Researcher: The target is a bacterial WD40/YVTN/BNR-like repeat-containing protein, possibly one domain of it.
Target sequence: MPALILSTMDGGKTWKKTFQSTRPFETTWKASFPTRKVGYITIQSYNPDPNVKQQHIAKTTDGGMTWSELNLVEDAQAREFGIGFLDEQHGFVGTMSSGFETKDGGQTWSKIDLGRACNKIRIYQDGKQKYGYAIGVNVFKMTE
Starting binder, our first working design: EEELFYNIFINPADDDSVNVMLVPPGDDEDSVLYEFRLPVAGLSPDEIIEIVMRAVDEFLERRR

Structure prediction before any mutation:
Amino acid sequence: MPALILSTMDGGKTWKKTFQSTRPFETTWKASFPTRKVGYITIQSYNPDPNVKQQHIAKTTDGGMTWSELNLVEDAQAREFGIGFLDEQHGFVGTMSSGFETKDGGQTWSKIDLGRACNKIRIYQDGKQKYGYAIGVNVFKMTE
Amino acid sequence: EEELFYNIFINPADDDSVNVMLVPPGDDEDSVLYEFRLPVAGLSPDEIIEIVMRAVDEFLERRR
Repeated sequence: MPALILSTMDGGKTWKKTFQSTRPFETTWKASFPTRKVGYITIQSYNPDPNVKQQHIAKTTDGGMTWSELNLVEDAQAREFGIGFLDEQHGFVGTMSSGFETKDGGQTWSKIDLGRACNKIRIYQDGKQKYGYAIGVNVFKMTE
Repeated sequence: EEELFYNIFINPADDDSVNVMLVPPGDDEDSVLYEFRLPVAGLSPDEIIEIVMRAVDEFLERRR
């Protein structure tokens, strides 16, 4: 069974199939929508084949009407993704052992220290300033 | 701001089941509004979609 995304732009009156995964043993995990139009969802592989290591992230720029797929990390053990974006381009993903940061809308990801078991990221807005917390064994504050 | 965006994520699960998650727009990674598991043995993707849409519609009606 592939993973499927259905989307609505009218509060659930009409729905369209907007994404279908092409690989077996995948599930969507957690999502972050820094704006109404731009959003991200992590795709986690649970494939039993140990050579399947590439994890992915799906990105929309039209509120979920279309989704494109990007590489996230090549690590079969990268699980329990916390995700949070400060704006449409700048965001973070936490894992069991550390984390990753993008500044280019998910095109590339750099490893950063988010401690262990960073499975929750909370984003807050104070006026026009956004900030966030990456939460696991440790707590990290992230600012624009 | 009259447009409301939601996404339904339907993912494979164990034993001919799927996980279903209703997700609104937002920047909180824990923003899943409604999550449930659905047995789907013998159902086509279109049949699964129909059942899922009905369940989500009922949830949204109660939440209004």
Nothing here has been tested at the bench: the structures and every effect on binding are a model's predictions. Take the candidate with F9W, N11T and I49K. Does binding get worse or better?

Modeller: Worse, most likely, and by a wide predicted margin. F9 and N11 sit on the binder's first strand, where F9 packs against target I5, T28 and I41, and N11 hydrogen-bonds to target T27 and T28. I49, on the helix, rests on target L6. The model finds no placement it trusts for the variant, so its new contacts can't be read. I49K would put a charge against a greasy leucine, a plausible cost, but the three mutations can't be separated. The working design stays.

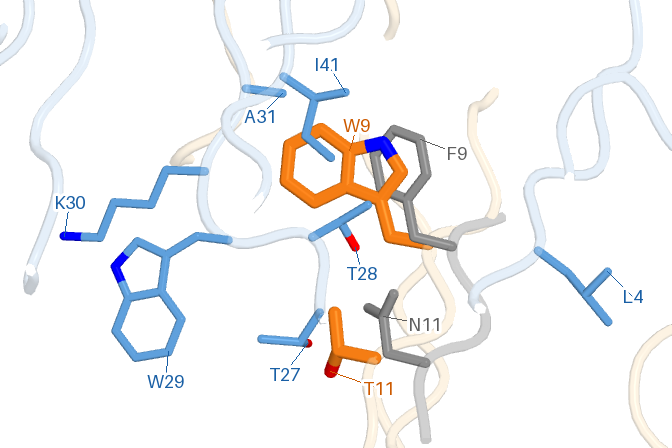
F9W and N11T laid onto the earlier design's pose, near target T27, T28 and I41; old side chains are gray, new ones orange and target residues blue. In every panel, a dashed line is a polar contact in that particular model; the text follows the consensus of the predictions, so the two can differ.

Researcher: Tell me whether E1D, N7Q and I8W together affect how the binder binds the target.

Modeller: They seem to: predicted binding weakens greatly. In the working design, E1 lies in a loop against target R36. On strand 1, N7 packs on target I5 and hydrogen-bonds to S7, while I8 pairs backbone to backbone with target L6 and packs on L6 and W15. The variant's pose is too uncertain to show what replaces these. Tryptophan is much bulkier than isoleucine and may crowd that spot, though the blame could be shared. None of the three is kept.

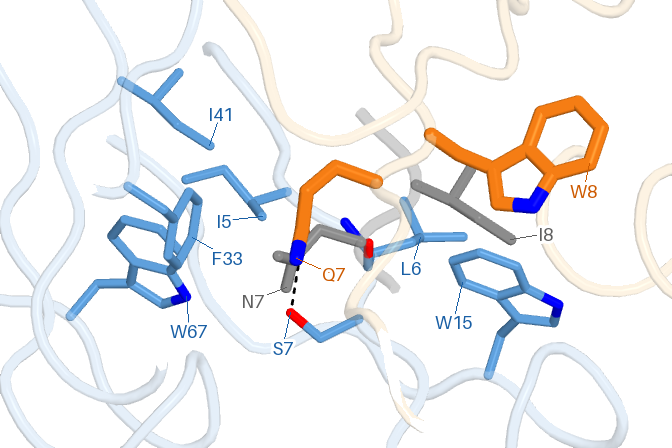
N7Q and I8W beside target I5, L6, S7 and W15.

Researcher: Would I8W, F9M and E29Y strengthen how the binder grips the target?

Modeller: No, the predicted grip weakens. I8 and F9 have the strand contacts already described, and E29, in a loop, forms a salt bridge with target K30. Again the model offers no reliable pose. Tyrosine carries no negative charge, so it can't keep that salt bridge, which may be part of the loss. The working design is unchanged.

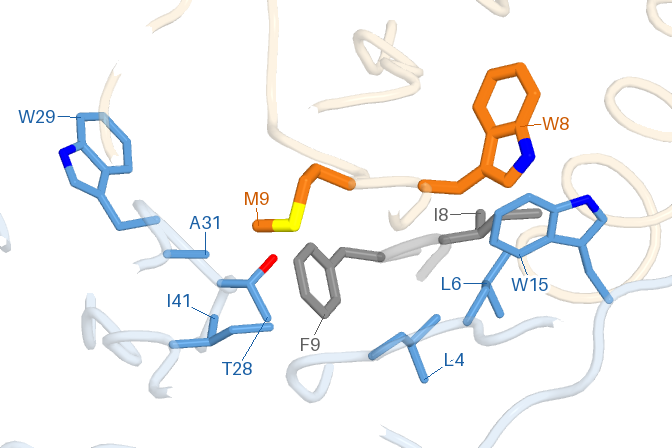
I8W and F9M near target L6, W15, T28 and I41.

Researcher: Does the candidate with F9L, N11S and P25D show enhanced affinity over the working design?

Modeller: No, diminished, and the predicted drop is large. F9 gives up an aromatic ring for a smaller side chain, and N11 becomes the shorter S11. P25, in a loop, only grazes target F33 to begin with. The modelled placement can't be trusted, so the fate of these contacts is unknown. P25D would bring a charge close to an aromatic ring, one possible cost among three mutations. The working design carries on as it was.

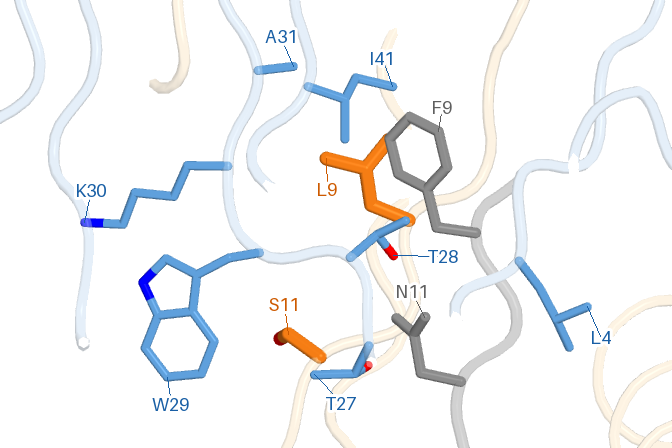
F9L and N11S near target T27, T28, W29 and I41.

Researcher: Do I8S and E29W give this binder better affinity for the target than the working design has?

Modeller: No, much poorer affinity is predicted. I8 packs on target L6 and W15, and E29 holds its salt bridge to target K30. No dependable pose emerges for the pair. Serine is small and polar, so it probably offers little to a leucine and a tryptophan, but E29W also removes a charge, and the prediction doesn't divide the loss between them. Neither is adopted.

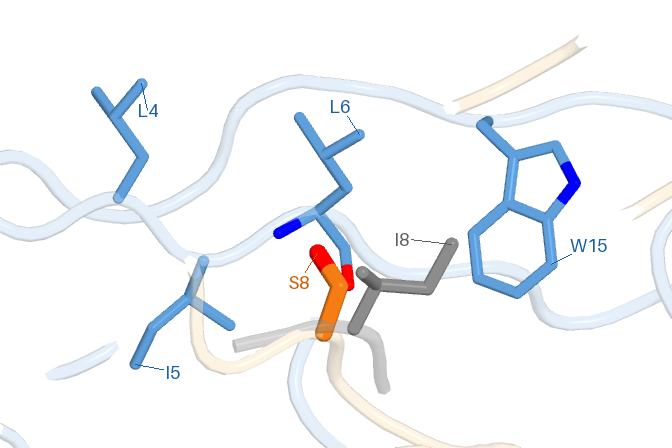
I8S laid onto the earlier design's pose, near target L6 and W15.

Researcher: Now a single mutation, M53I on the helix. Is binding likely to get worse or better?

Modeller: Better, most likely. M53 packs on target W15; I53 packs on both W15 and L6. The side chain stays hydrophobic, which suits these neighbours, and the extra contact with L6 may explain the predicted gain. As this is the only change, the credit belongs to it. M53I joins the working design.

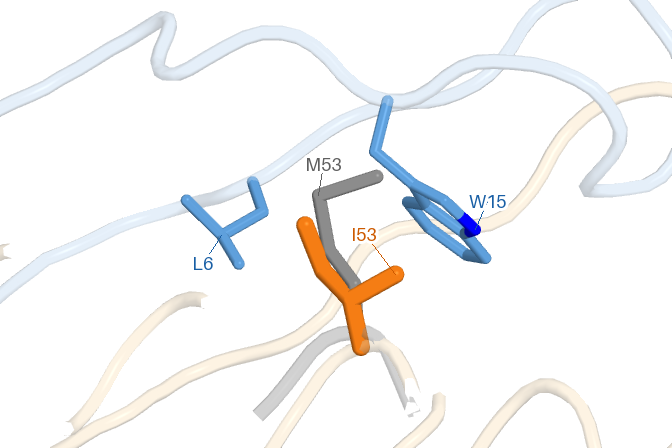
M53I facing target L6 and W15.

Researcher: Tell me whether N7H, I8W and D28F affect how this updated binder binds.

Modeller: They seem to: binding is predicted to weaken sharply. The pose is readable this time. H7 keeps the hydrogen bond to target S7 and touches more residues, adding F33 and G64, and W8 keeps all of I8's listed contacts. The loop residue D28, however, had packed on target R122 and hydrogen-bonded to the backbone of I123; F28 merely grazes W29 and K30. Phenylalanine has no charge to offer an arginine, which may matter. I10 also loses target L6, and I48 loses M1. The working design keeps N7, I8 and D28.

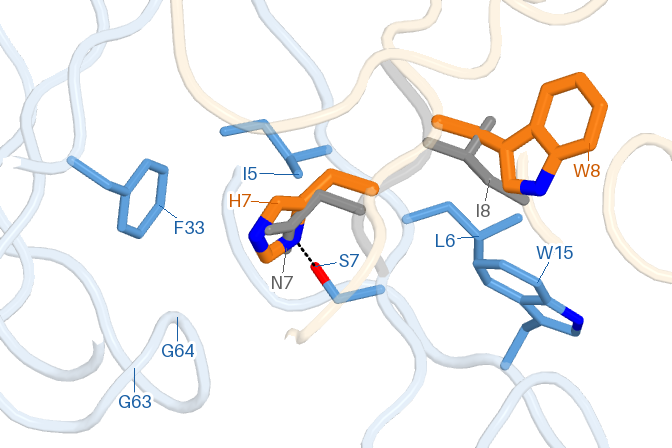
N7H and I8W among target L6, S7, W15, F33 and G64.

Researcher: Would I8V, I10T and E29Q strengthen the grip?

Modeller: No, the predicted grip is far weaker. I10, on strand 1, pairs backbone to backbone with target L4 and packs on L4 and L6. E29 now touches target K120 as well as bridging to K30. The variant's contacts can't be read with any confidence. I8V is a mild change, so I10T, which puts a polar side chain against two leucines, may weigh more, but that is a guess. All three are dropped.

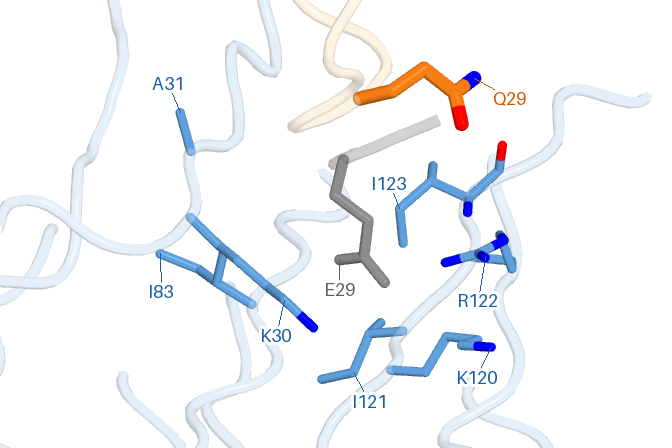
E29Q laid onto the earlier design's pose, near target K30, K120 and R122.

Researcher: Does P45Q, alone on the helix, show enhanced affinity over the working design?

Modeller: No, comparable, by the prediction. P45 has no lasting contact with the target, whereas Q45 packs on target L4 and hydrogen-bonds to K17 and Q20. R64, at the binder's far end, also gains a hydrogen bond to the backbone of target G11. The contacts don't explain why these additions bring no predicted benefit. The working design keeps P45.

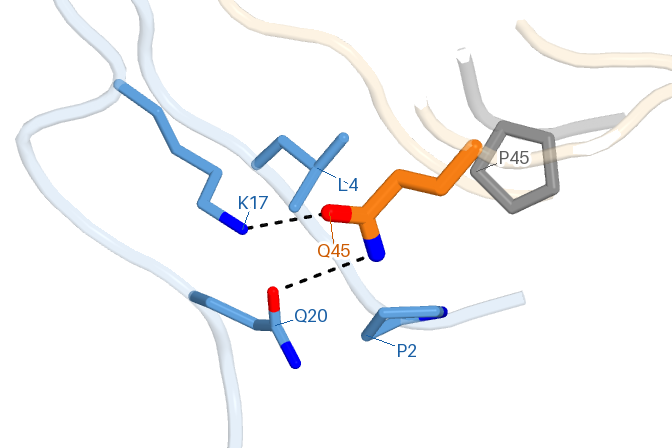
P45Q beside target L4, K17 and Q20.

Researcher: Do E3D, N11L and P25M give better affinity than the working design has?

Modeller: No, poorer affinity is predicted. The loop residue E3 has a salt bridge with target R36, and D3 holds nothing steadily. N11 loses its hydrogen bonds to target T28 when it becomes L11, which packs on W29 instead. M25 moves from target F33 to G63, G64 and M65. Leucine's side chain can't hydrogen-bond, a likely handicap beside two threonines, though the other mutations may contribute. The working design stands.

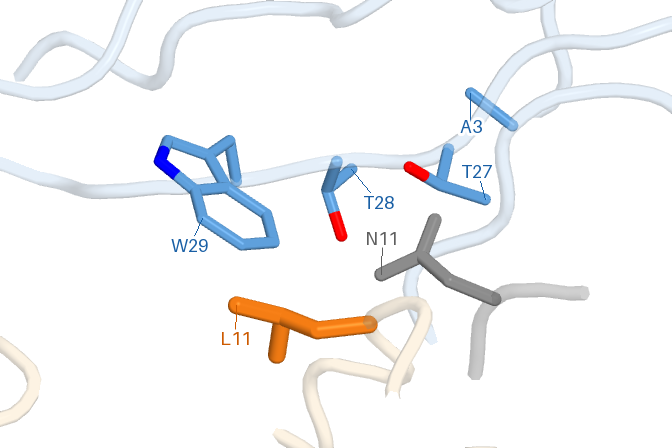
N11L near target T27, T28 and W29.

Researcher: With I8T and D30E, is binding likely to be worse or better?

Modeller: Worse, most likely, and by a lot. I8 still sits against target L6 and W15, and D30, in the loop, makes a salt bridge with target R122. The model can't place the variant convincingly. Glutamate keeps the negative charge, so lost charge isn't the reason; threonine is more polar than isoleucine and may suit the greasy site less. The two effects remain tangled, and neither mutation is kept.

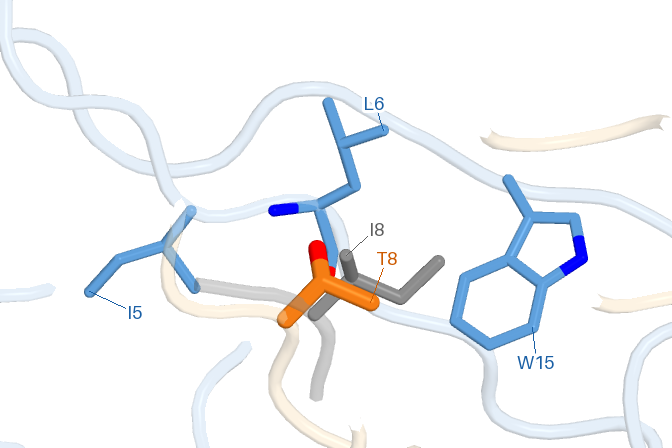
I8T laid onto the earlier design's pose, near target L6 and W15.

Researcher: Tell me whether N7L, N11D and P45Q affect how the binder binds.

Modeller: They seem to: predicted binding improves. L7 gives up N7's hydrogen bond to target S7 but packs on S7, F33 and W67. D11 keeps N11's contacts with T27 and T28, and Q45 again reaches L4, K17 and Q20. E29 loses its salt bridge with K30. Leucine's greasy side chain probably suits the two aromatic residues. P45Q was level by itself, so it is unlikely to explain the gain alone; beyond that, the credit can't be split. All three enter the working design.

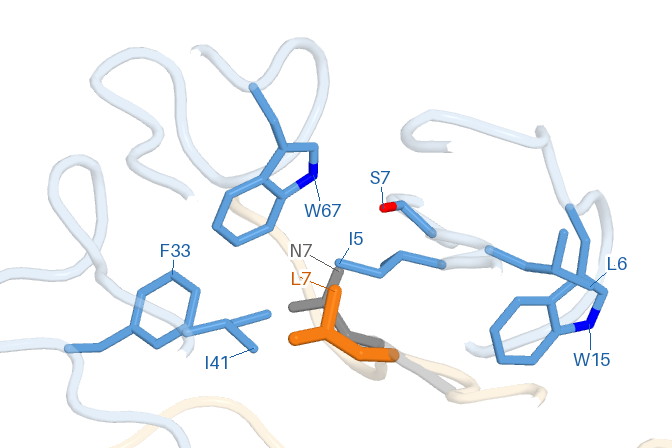
N7L near target S7, F33 and W67.

Researcher: Would L4N, F5Q and F9L strengthen the grip?

Modeller: Yes, predicted binding strengthens. In the loop before strand 1, N4 trades packing on target T8, M9 and G63 for backbone-to-backbone hydrogen bonds with D10 and G11. Q5 still packs on M9 and now hydrogen-bonds to the backbone of R36 and G63, which phenylalanine's side chain could not do; that may help. L9 keeps target I5 but loses I41. Elsewhere, E1 gains a salt bridge with R36. The gain belongs to the set, and all three are carried forward.

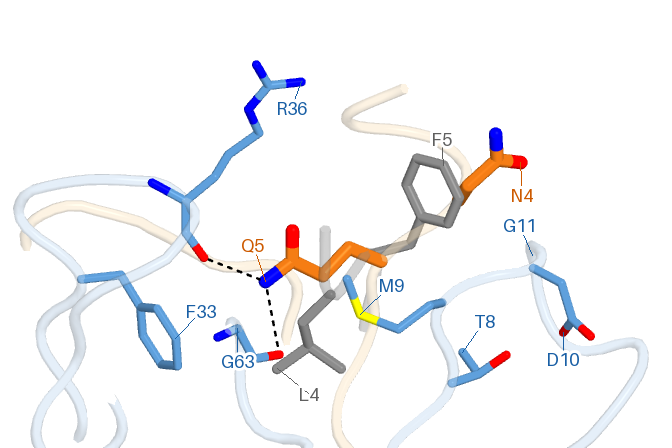
L4N and F5Q near target M9, D10, G11, R36 and G63, with the old binder laid onto the new pose.

Researcher: Does the E2R, Y6L and Q45H candidate show enhanced affinity over this working design?

Modeller: No, comparable, as predicted. L6 keeps Y6's backbone pairing with target T8 and its packing on T8 and W15, but loses G11. H45 exchanges L4, K17 and Q20 for M1 and P2. R2 finds no lasting partner, and E1 loses its salt bridge with R36, while L22 gains contact with W15. Gains and losses may roughly cancel. The working design keeps E2, Y6 and Q45.

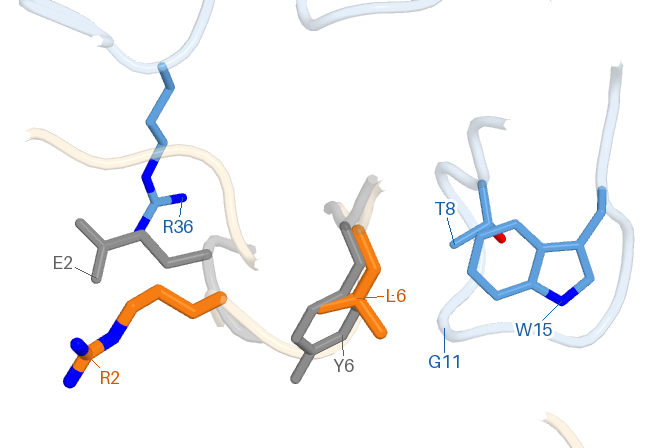
Y6L and E2R near target T8, G11, W15 and R36.

Researcher: Do M21R and D57N give better affinity than the working design has?

Modeller: Yes, better affinity is predicted. M21, on strand 2, hardly meets target W29. R21 hydrogen-bonds to the side chain of T28 and to the backbone of T28 and W29. On the helix, N57 keeps D57's hydrogen bond to W15 and adds one to the backbone of G12. E1's salt bridge with R36 disappears. The new polar contacts are a reasonable explanation, but the two mutations aren't separated. Both are kept.

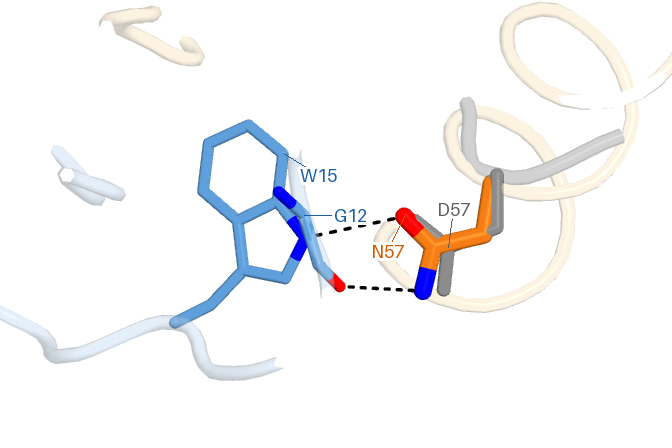
D57N beside target G12 and W15.

Researcher: With V18L, G26F and E29H, does binding get worse or better?

Modeller: Most likely neither. L18, on strand 2, still packs on target M1. In the loop, F26 swaps G26's backbone pairing with F33 for packing on T35 and R36. H29 retains only contact with R122, losing salt bridges to K30 and R122 and hydrogen bonds to the backbone of I83 and I121. D30 picks up a salt bridge with K30, which may compensate in part, yet the contacts don't really account for a level prediction. The working design is unchanged.

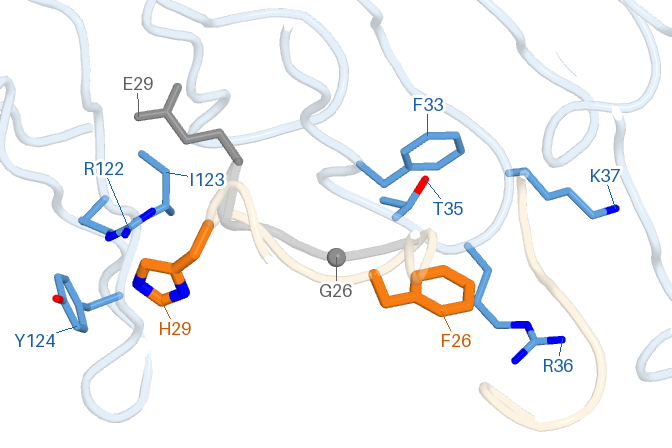
E29H and G26F near target F33, T35, R36 and R122.

Researcher: Tell me whether I8W, R21T and R64H affect binding.

Modeller: They seem to: binding is predicted to weaken greatly. W8 again keeps I8's listed contacts. T21 loses every hydrogen bond R21 made to T28 and W29, and H64 loses R64's bond to the backbone of G11. Q5 also lets go of the R36 backbone. Threonine is much shorter than arginine and probably can't reach, though the loss is shared among three mutations. None is adopted.

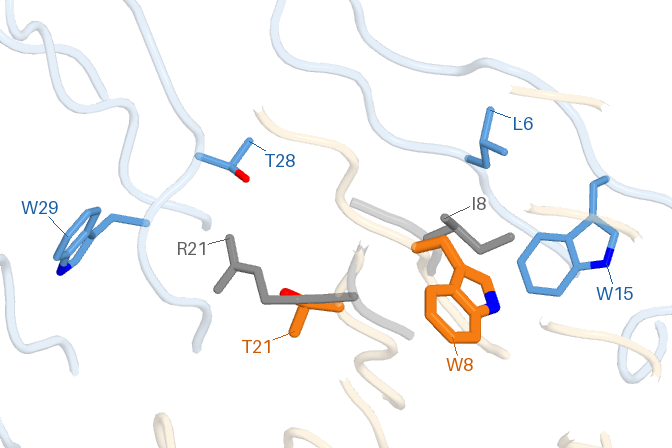
I8W and R21T near target L6, W15, T28 and W29.

Researcher: Would Q5V, D11T and N57Q strengthen the grip?

Modeller: No, the predicted grip weakens. V5 keeps only target M9, losing the hydrogen bonds to the backbone of R36 and G63. T11 still packs on T27 and T28 but makes no hydrogen bond there. Q57 bonds to the backbone of G12 and K13 and drops W15. Valine's side chain can't hydrogen-bond, so Q5V may account for some of the loss. The working design remains.

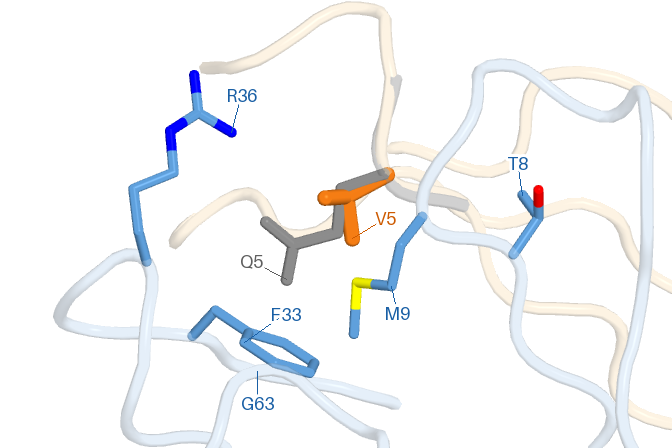
Q5V near target M9, R36 and G63.

Researcher: Which design is best overall, and what does it carry?

Modeller: The one reached with M21R and D57N. Relative to the start it has L4N, F5Q, N7L, F9L, N11D, M21R, P45Q, M53I and D57N, and it is predicted to bind far better.
Best design: EEENQYLILIDPADDDSVNVRLVPPGDDEDSVLYEFRLPVAGLSQDEIIEIVIRAVNEFLERRR

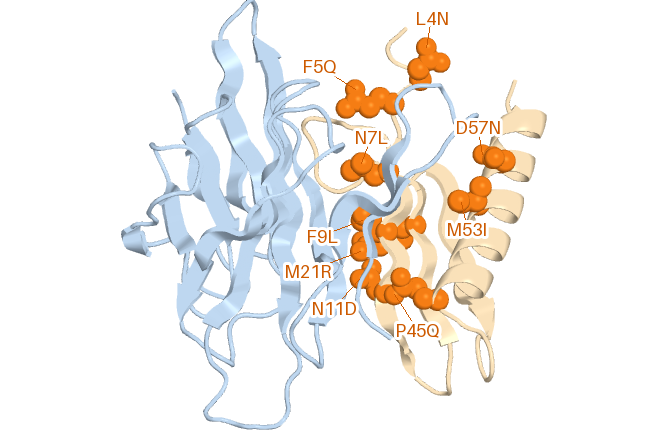
The whole final complex, with the target pale blue, the binder pale orange and the changed side chains as orange spheres.

Researcher: So what does this target want from a binder?

Modeller: The predictions favor a first strand that pairs by backbone with target L4, L6 and T8, with hydrophobic side chains at 8 and 10. Every replacement of I8 (W, S, V or T) came with a loss, though never alone. Leucine at 7 suits F33 and W67, while Q and H there appeared only in losing sets. Position 9 is less clear, since leucine featured in both a loss and a gain.

On the helix, isoleucine at 53 has the firmest support, because it was tested alone; I49 should probably stay greasy too.

Polar side chains are favored at the rim: Q5 for the backbone of R36 and G63, D11 for T28, R21 for T28 and W29, and N57 for G12 and W15. Threonine, serine and leucine at 11 all sat in losing sets. Q45 makes contacts but brought no predicted gain by itself.

The loop from 27 to 30 is best kept acidic, facing K30, R122 and K130, although E29H came out level in its set. What to avoid, then, is polar or oversized side chains at 8, a charge at 49, and swapping the rim's hydrogen-bonding side chains for ones that can't bond or can't reach.